# A minibinder for a Lachnospiraceae isochorismatase-like domain-containing protein

Target sequence: MKALLVIDMQENYLGKKAKSHYDAEGLIQNINRRIAECQENKELIIYIVNRFFYQRKAFRPQLAEGLTAASELLFEKQHADCFSNPDLVRFLEENSVDEVEVVGIDGQFCVGMSALGAVKHGLTAFYNSDCVGIKNKAGFQKMKDRLEKAKVVFI

Starting binder sequence: MSPTIRRRLRRLRRRLRRLRRRFGVDESQAELFDVDEDAIAAVATDPERGAREERFPEGHVDVEGLPNPAAAVAQLVLDVLIDARRASQ

Predicted structure:
Amino acid sequence: MKALLVIDMQENYLGKKAKSHYDAEGLIQNINRRIAECQENKELIIYIVNRFFYQRKAFRPQLAEGLTAASELLFEKQHADCFSNPDLVRFLEENSVDEVEVVGIDGQFCVGMSALGAVKHGLTAFYNSDCVGIKNKAGFQKMKDRLEKAKVVFI
Amino acid sequence: MSPTIRRRLRRLRRRLRRLRRRFGVDESQAELFDVDEDAIAAVATDPERGAREERFPEGHVDVEGLPNPAAAVAQLVLDVLIDARRASQ
Repeated sequence: MKALLVIDMQENYLGKKAKSHYDAEGLIQNINRRIAECQENKELIIYIVNRFFYQRKAFRPQLAEGLTAASELLFEKQHADCFSNPDLVRFLEENSVDEVEVVGIDGQFCVGMSALGAVKHGLTAFYNSDCVGIKNKAGFQKMKDRLEKAKVVFI
Repeated sequence: MSPTIRRRLRRLRRRLRRLRRRFGVDESQAELFDVDEDAIAAVATDPERGAREERFPEGHVDVEGLPNPAAAVAQLVLDVLIDARRASQ
């Protein structure tokens, strides 16, 4: 089974008032196209949201406006690596997931670290470059080297 | 809670108010500035300091260029934790 992990595509990071450095509209369009392909192939679509420890529990990160909400599968994380959430790990195991594709933001940080986390958990990890936002492309080179050494598959 | 942490949290509150004014925050962003000071104090005084590193999963806050409200708040919280660590040495 393959799962698409949609990482940190949150309104508080990508909304117009967030003053983000990403091409949010273009990134969302690419990810929505990928979500539609995953729906056609009956692949799992899982949303990951980041909520820092200092954010009150009543604070509920919202998915970015315009992002397709194709499933109700949503997991929170407090680390860059989403595999630090044991509920996600258990869910993937229970559904016999052996392949994951990472999309979202930031490719140098949460997305990159989550791809490495997938490999550490024995999964095949796909890094979909057209669906990943990278704020500092020069800074991404070190993470790219790590991903390649870990056998993460760029697509 | 120690007098040092209380002083740092008072400073954090002042900085958050200034930051909120700078961004011209409306209701849609106001919750970003409503931080859980008890959670911050607990992490700041935790002798298992590895847990603090785990609570900032990206390892840093990107403040290059124009900081957005979420990034700016995260940096102010991180400053409290860094200052608390230095004071305990």

The 89-residue binder initially meets two stretches of the target. One includes Tyr13 and Lys17 to Lys19. The other is a loop rich in aromatic rings, carrying Phe52, Phe53, Tyr54, Arg56 and Phe59. All structures and binding changes described here are computational predictions, not experimental observations.

## The binder loop and the helices beside it

The first step, L32F, is expected to leave affinity about the same. Binder loop residue Leu32 rests against target Phe59, whereas phenylalanine reaches Asn12 and Tyr13 instead. One contact apparently compensates for the other, and leucine is retained.

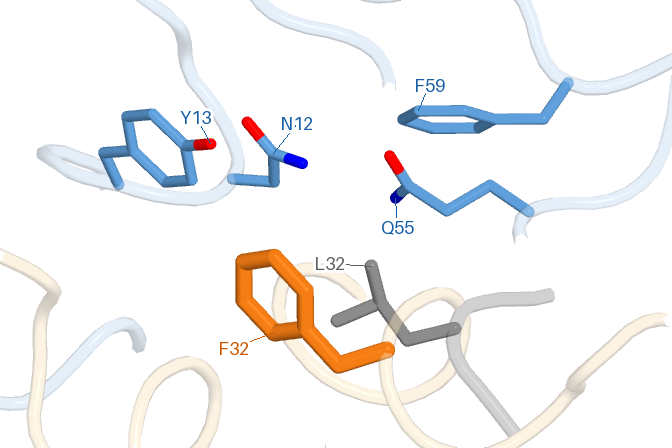
L32F is shown with the old side chain in gray, the new one in orange, and target Asn12, Tyr13, Gln55 and Phe59 in blue. The close-ups each come from a single predicted structure, whose polar contacts are dashed; the text follows the consensus of the predictions, so the two can differ.

In the same loop, V35M is expected to reduce affinity sharply. Val35 lies against target Tyr54 and makes a backbone hydrogen bond to Arg56. With methionine, the binder cannot be placed reliably, suggesting that a long, flexible side chain fits poorly here.

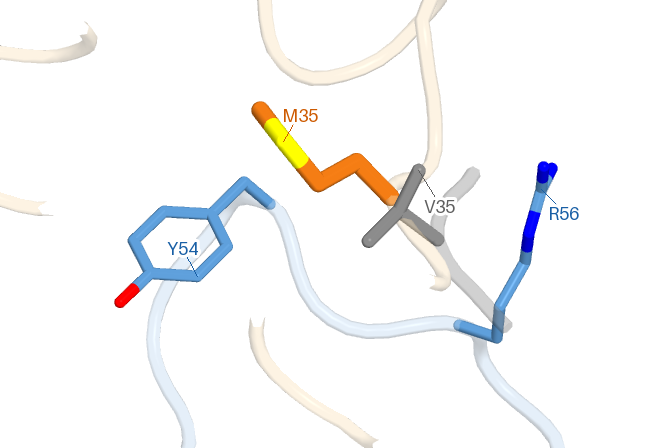
V35M is shown beside target Tyr54 and Arg56.

F56I, in helix 3, makes little difference to predicted affinity and is set aside. Binder Phe56 touches target Phe52, Phe53 and Tyr54; in a shifted pose, isoleucine meets Phe52, Gln78 and His79. New contacts from binder Glu53 and His60 may offset the loss of the ring.

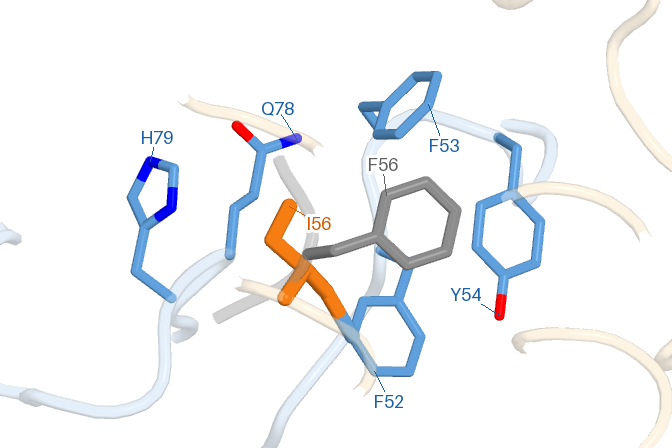
F56I is shown among target Phe52, Phe53, Tyr54, Gln78 and His79.

The loop mutation D34G is expected to reduce affinity greatly. Asp34 forms a salt bridge with target Arg56. Glycine removes the charge and loosens the backbone, either of which could explain why no dependable pose emerges.

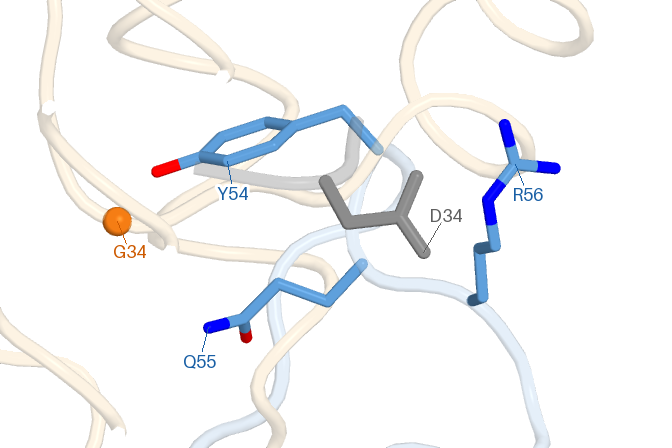
D34G is overlaid on the earlier pose, near target Tyr54, Gln55 and Arg56.

Together, Q29E and V35T are expected to reduce affinity substantially. Binder Gln29 originally touches target Lys17, and Val35 touches Tyr54, but the variant's placement is uncertain. Threonine's hydroxyl may suit the aromatic surface less than valine's methyl does, although the two mutations cannot be judged separately.

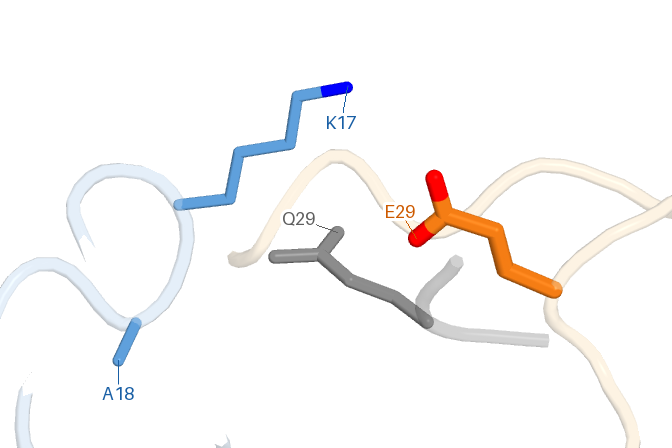
Q29E is overlaid on the earlier pose, beside target Lys17 and Ala18.

Pairing F56I with G65L is expected to reduce affinity. The binder shifts, position 56 loses its aromatic partners, and loop position 65 makes no lasting contact before or after. Since F56I alone is roughly neutral, the cost probably comes from G65L or from the combination.

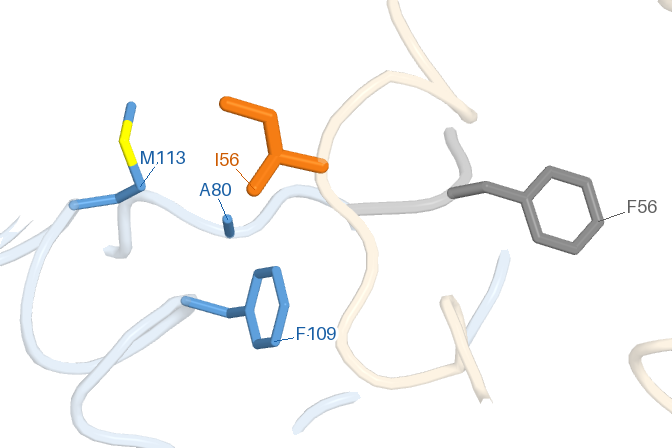
F56I is shown near target Ala80, Phe109 and Met113, with the old binder overlaid on the new pose.

L81V, in helix 4, leaves expected affinity essentially unchanged. Leu81 leans on target Phe53, which the shorter valine only grazes, so this contact seems to contribute little. The starting sequence remains the best design so far.

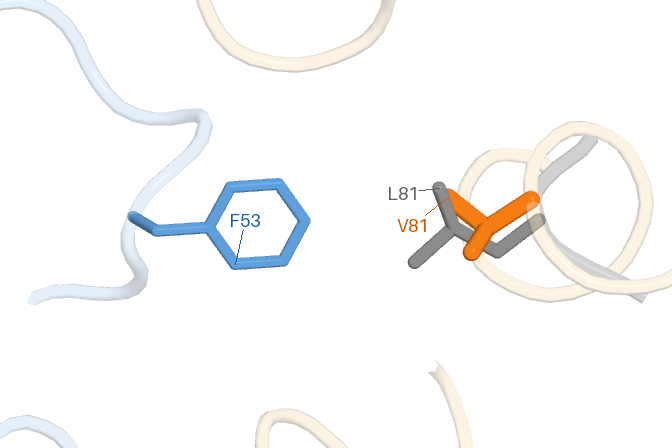
L81V is shown next to target Phe53.

## Helix 3 and the surface around target Phe52

The next step combines H60F and E64H and is expected to enhance affinity. Previously, binder His60 has no stable partner and Glu64 only brushes target Asn136. In the new, shifted pose, Phe60 lies against target Tyr13 and Phe52, while His64 meets Tyr13 and Tyr22 and makes a backbone hydrogen bond to His21.

Binder Glu53 also gains target Phe53, and binder Val63 gains Asp106 and Phe109. Packing rings against rings plausibly draws more of helix 3 into the interface, though neither mutation can take sole credit. Both are carried forward.

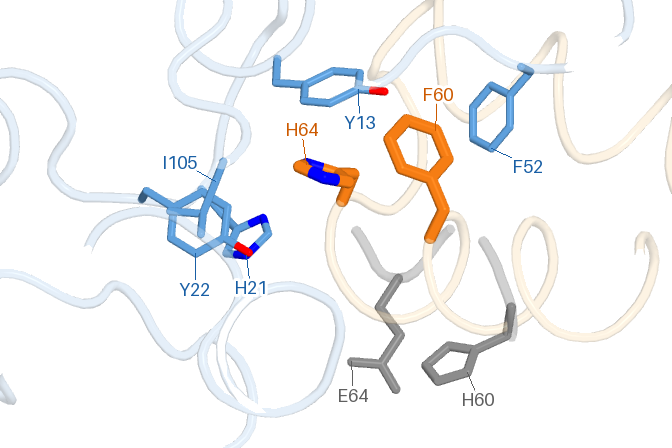
H60F and E64H are shown with target Tyr13, His21, Tyr22, Phe52 and Ile105, with the old binder overlaid on the new pose.

On this background, F56E is expected to reduce affinity. Binder Phe56 now occupies a pocket formed by target Asn50, Phe52, His79, Ala80 and Cys110, whereas glutamate scarcely reaches His79. A charged group is costly to bury and probably cannot replace the ring's packing.

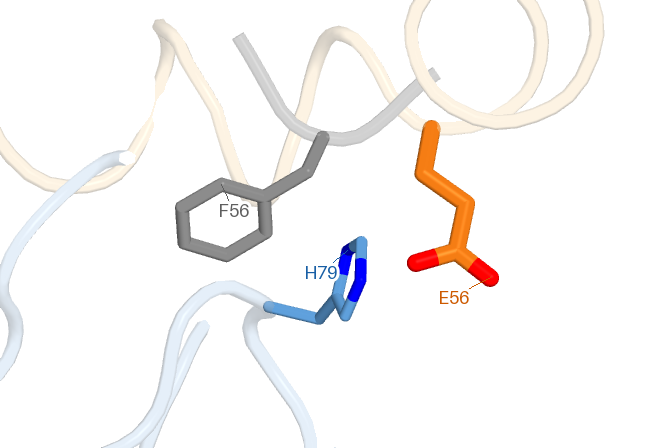
F56E is shown near target His79, with the old binder overlaid on the new pose.

At the same position, F56Y is expected to enhance affinity. Tyrosine keeps the phenylalanine's neighbors, adds target Gln78 and Phe109, and forms hydrogen bonds to Asn50 and Lys77. The pocket appears to suit a ring with a hydroxyl to satisfy its polar groups. Tyr56 joins the best design so far.

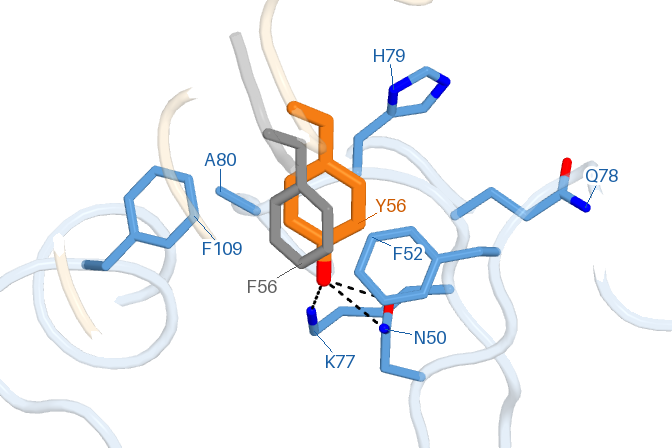
F56Y is shown among target Asn50, Phe52, Lys77, Gln78, His79, Ala80 and Phe109.

## Along the target loop from Phe52 to Arg56

D34W is expected to reduce affinity severely. Tryptophan cannot reproduce the salt bridge from binder Asp34 to target Arg56, and the complex has no trustworthy pose. Added bulk may compound the loss of charge.

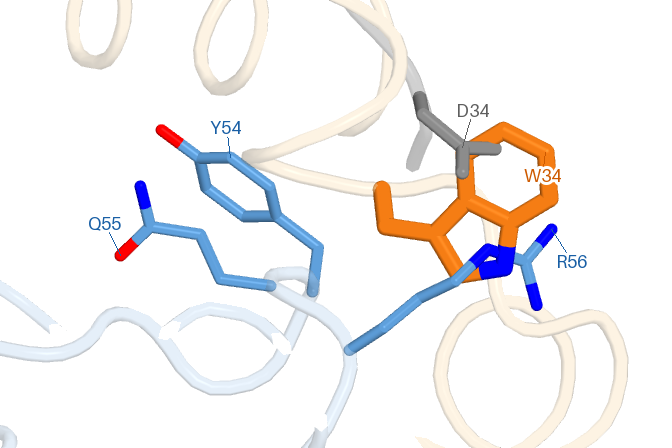
D34W is overlaid on the earlier pose, near target Tyr54, Gln55 and Arg56.

In helix 2, V43P brings a large expected reduction in affinity. Val43 touches target Phe53, but proline holds no steady contact. The binder shifts, and its Tyr56 loses the hydrogen bond to target Lys77. Proline lacks the amide hydrogen that helices use, so it may distort this one.

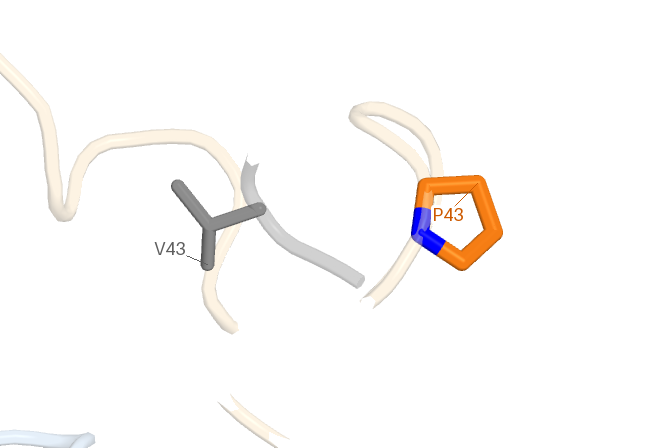
V43P is shown with the old binder overlaid on the new pose and no target residue close enough to draw.

A39L with F60M is expected to reduce affinity markedly. Beforehand, Ala39 in helix 2 only skims target Phe53, while binder Phe60 engages Tyr13 and Phe52. The variant cannot be positioned with confidence. Crowding at position 39, loss of the ring at 60, or both could be responsible.

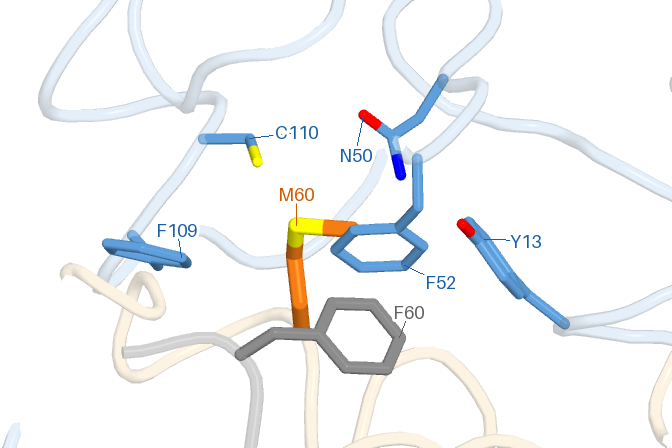
F60M is overlaid on the earlier pose, among target Tyr13, Asn50, Phe52, Phe109 and Cys110.

For I40F, also in helix 2, a steep reduction in affinity is expected. Ile40 sits against target Tyr54, whereas phenylalanine merely brushes Phe53. Binder Leu32 and Asp36 also lose packing against target Phe59 and Tyr54, respectively, suggesting that the larger ring unsettles the adjoining loop.

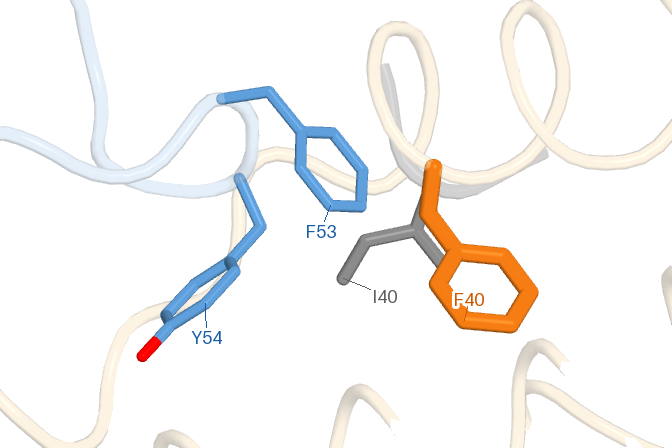
I40F is shown beside target Phe53 and Tyr54.

Combining D36E and V43L is expected to reduce affinity strongly. Both binder positions keep their partners: 36 retains its backbone hydrogen bond with target Tyr54 and its packing there and on Arg56, and 43 still meets Phe53. These local contacts do not explain the result, although binder Tyr56 does lose touch with target Phe109 and Cys110.

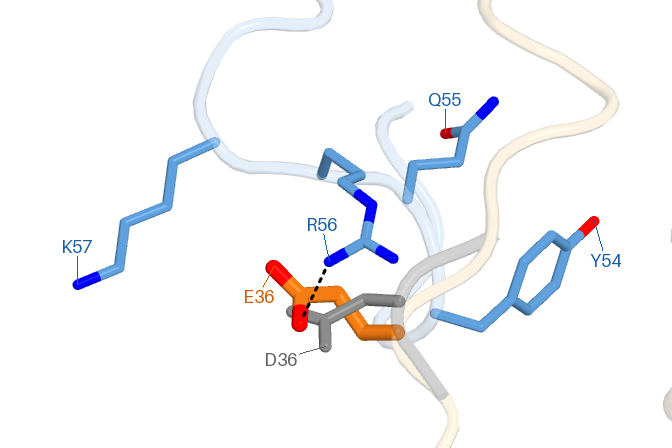
D36E is shown with target Tyr54, Gln55, Arg56 and Lys57.

D34M is expected to reduce affinity. Methionine still lies along target Arg56 but cannot form aspartate's salt bridge, and binder Val35 loses its hold on Tyr54 and Arg56. Binder Glu31 pairs with the arginine instead, perhaps explaining why the penalty is milder than with glycine or tryptophan.

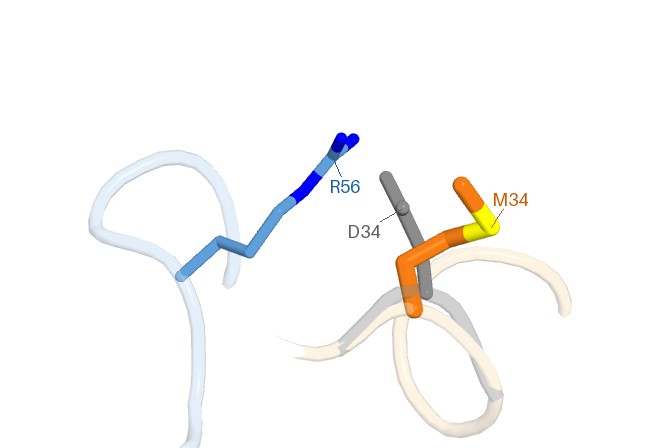
D34M is shown next to target Arg56.

P57L, in helix 3, is expected to enhance affinity. Pro57 hardly reaches target Phe52, whereas leucine nestles against both Phe52 and Tyr54. Binder Arg52 gains a hydrogen bond to target His79, although some packing elsewhere is lost, including that of binder His64 on target Tyr22. Leucine probably fills the space by the rings better and may also make the helix more regular. The mutation is kept.

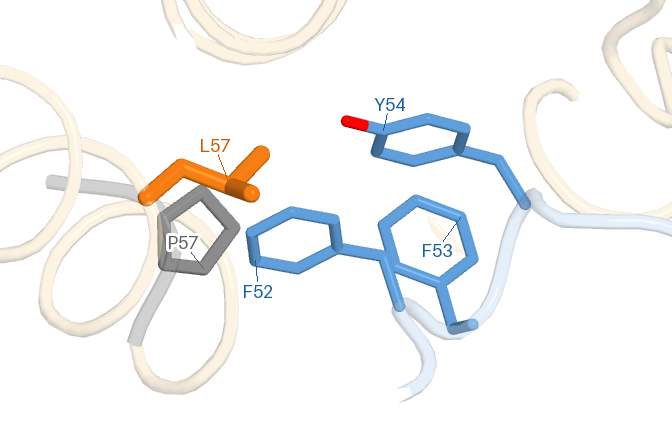
P57L is shown with target Phe52, Phe53 and Tyr54.

## The whole interface

The best design overall carries F56Y, P57L, H60F and E64H. Together these mutations are expected to enhance affinity greatly over the start, and the interface is predicted with confidence.

Final binder sequence: MSPTIRRRLRRLRRRLRRLRRRFGVDESQAELFDVDEDAIAAVATDPERGAREERYLEGFVDVHGLPNPAAAVAQLVLDVLIDARRASQ

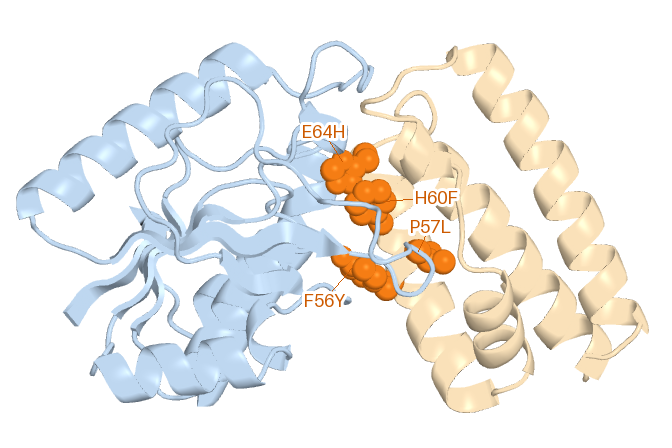
The final complex is shown with the target in pale blue, the binder in pale orange, and side chains that differ from the start as orange spheres.

The predictions favor a binder whose helix 3 is closely engaged. Tyrosine at 56 fills a pocket while hydrogen bonding to target Asn50 and Lys77, and leucine at 57 covers target Phe52 and Tyr54. Phenylalanine at 60 and histidine at 64, favored as a pair, gather around target Tyr13.

Along the target's aromatic loop, the predictions favor the binder's original residues: acidic Asp34 opposite target Arg56, Asp36 with its backbone bond to Tyr54, and the branched aliphatic Val35, Ile40 and Val43 against Phe53 and Tyr54. Binder positions 32 and 81 each tolerate the hydrophobic replacement tried. The changes to avoid are removing the charge at 34, placing an acidic side chain at 56, enlarging 35 or 40, and putting proline into helix 2 at 43.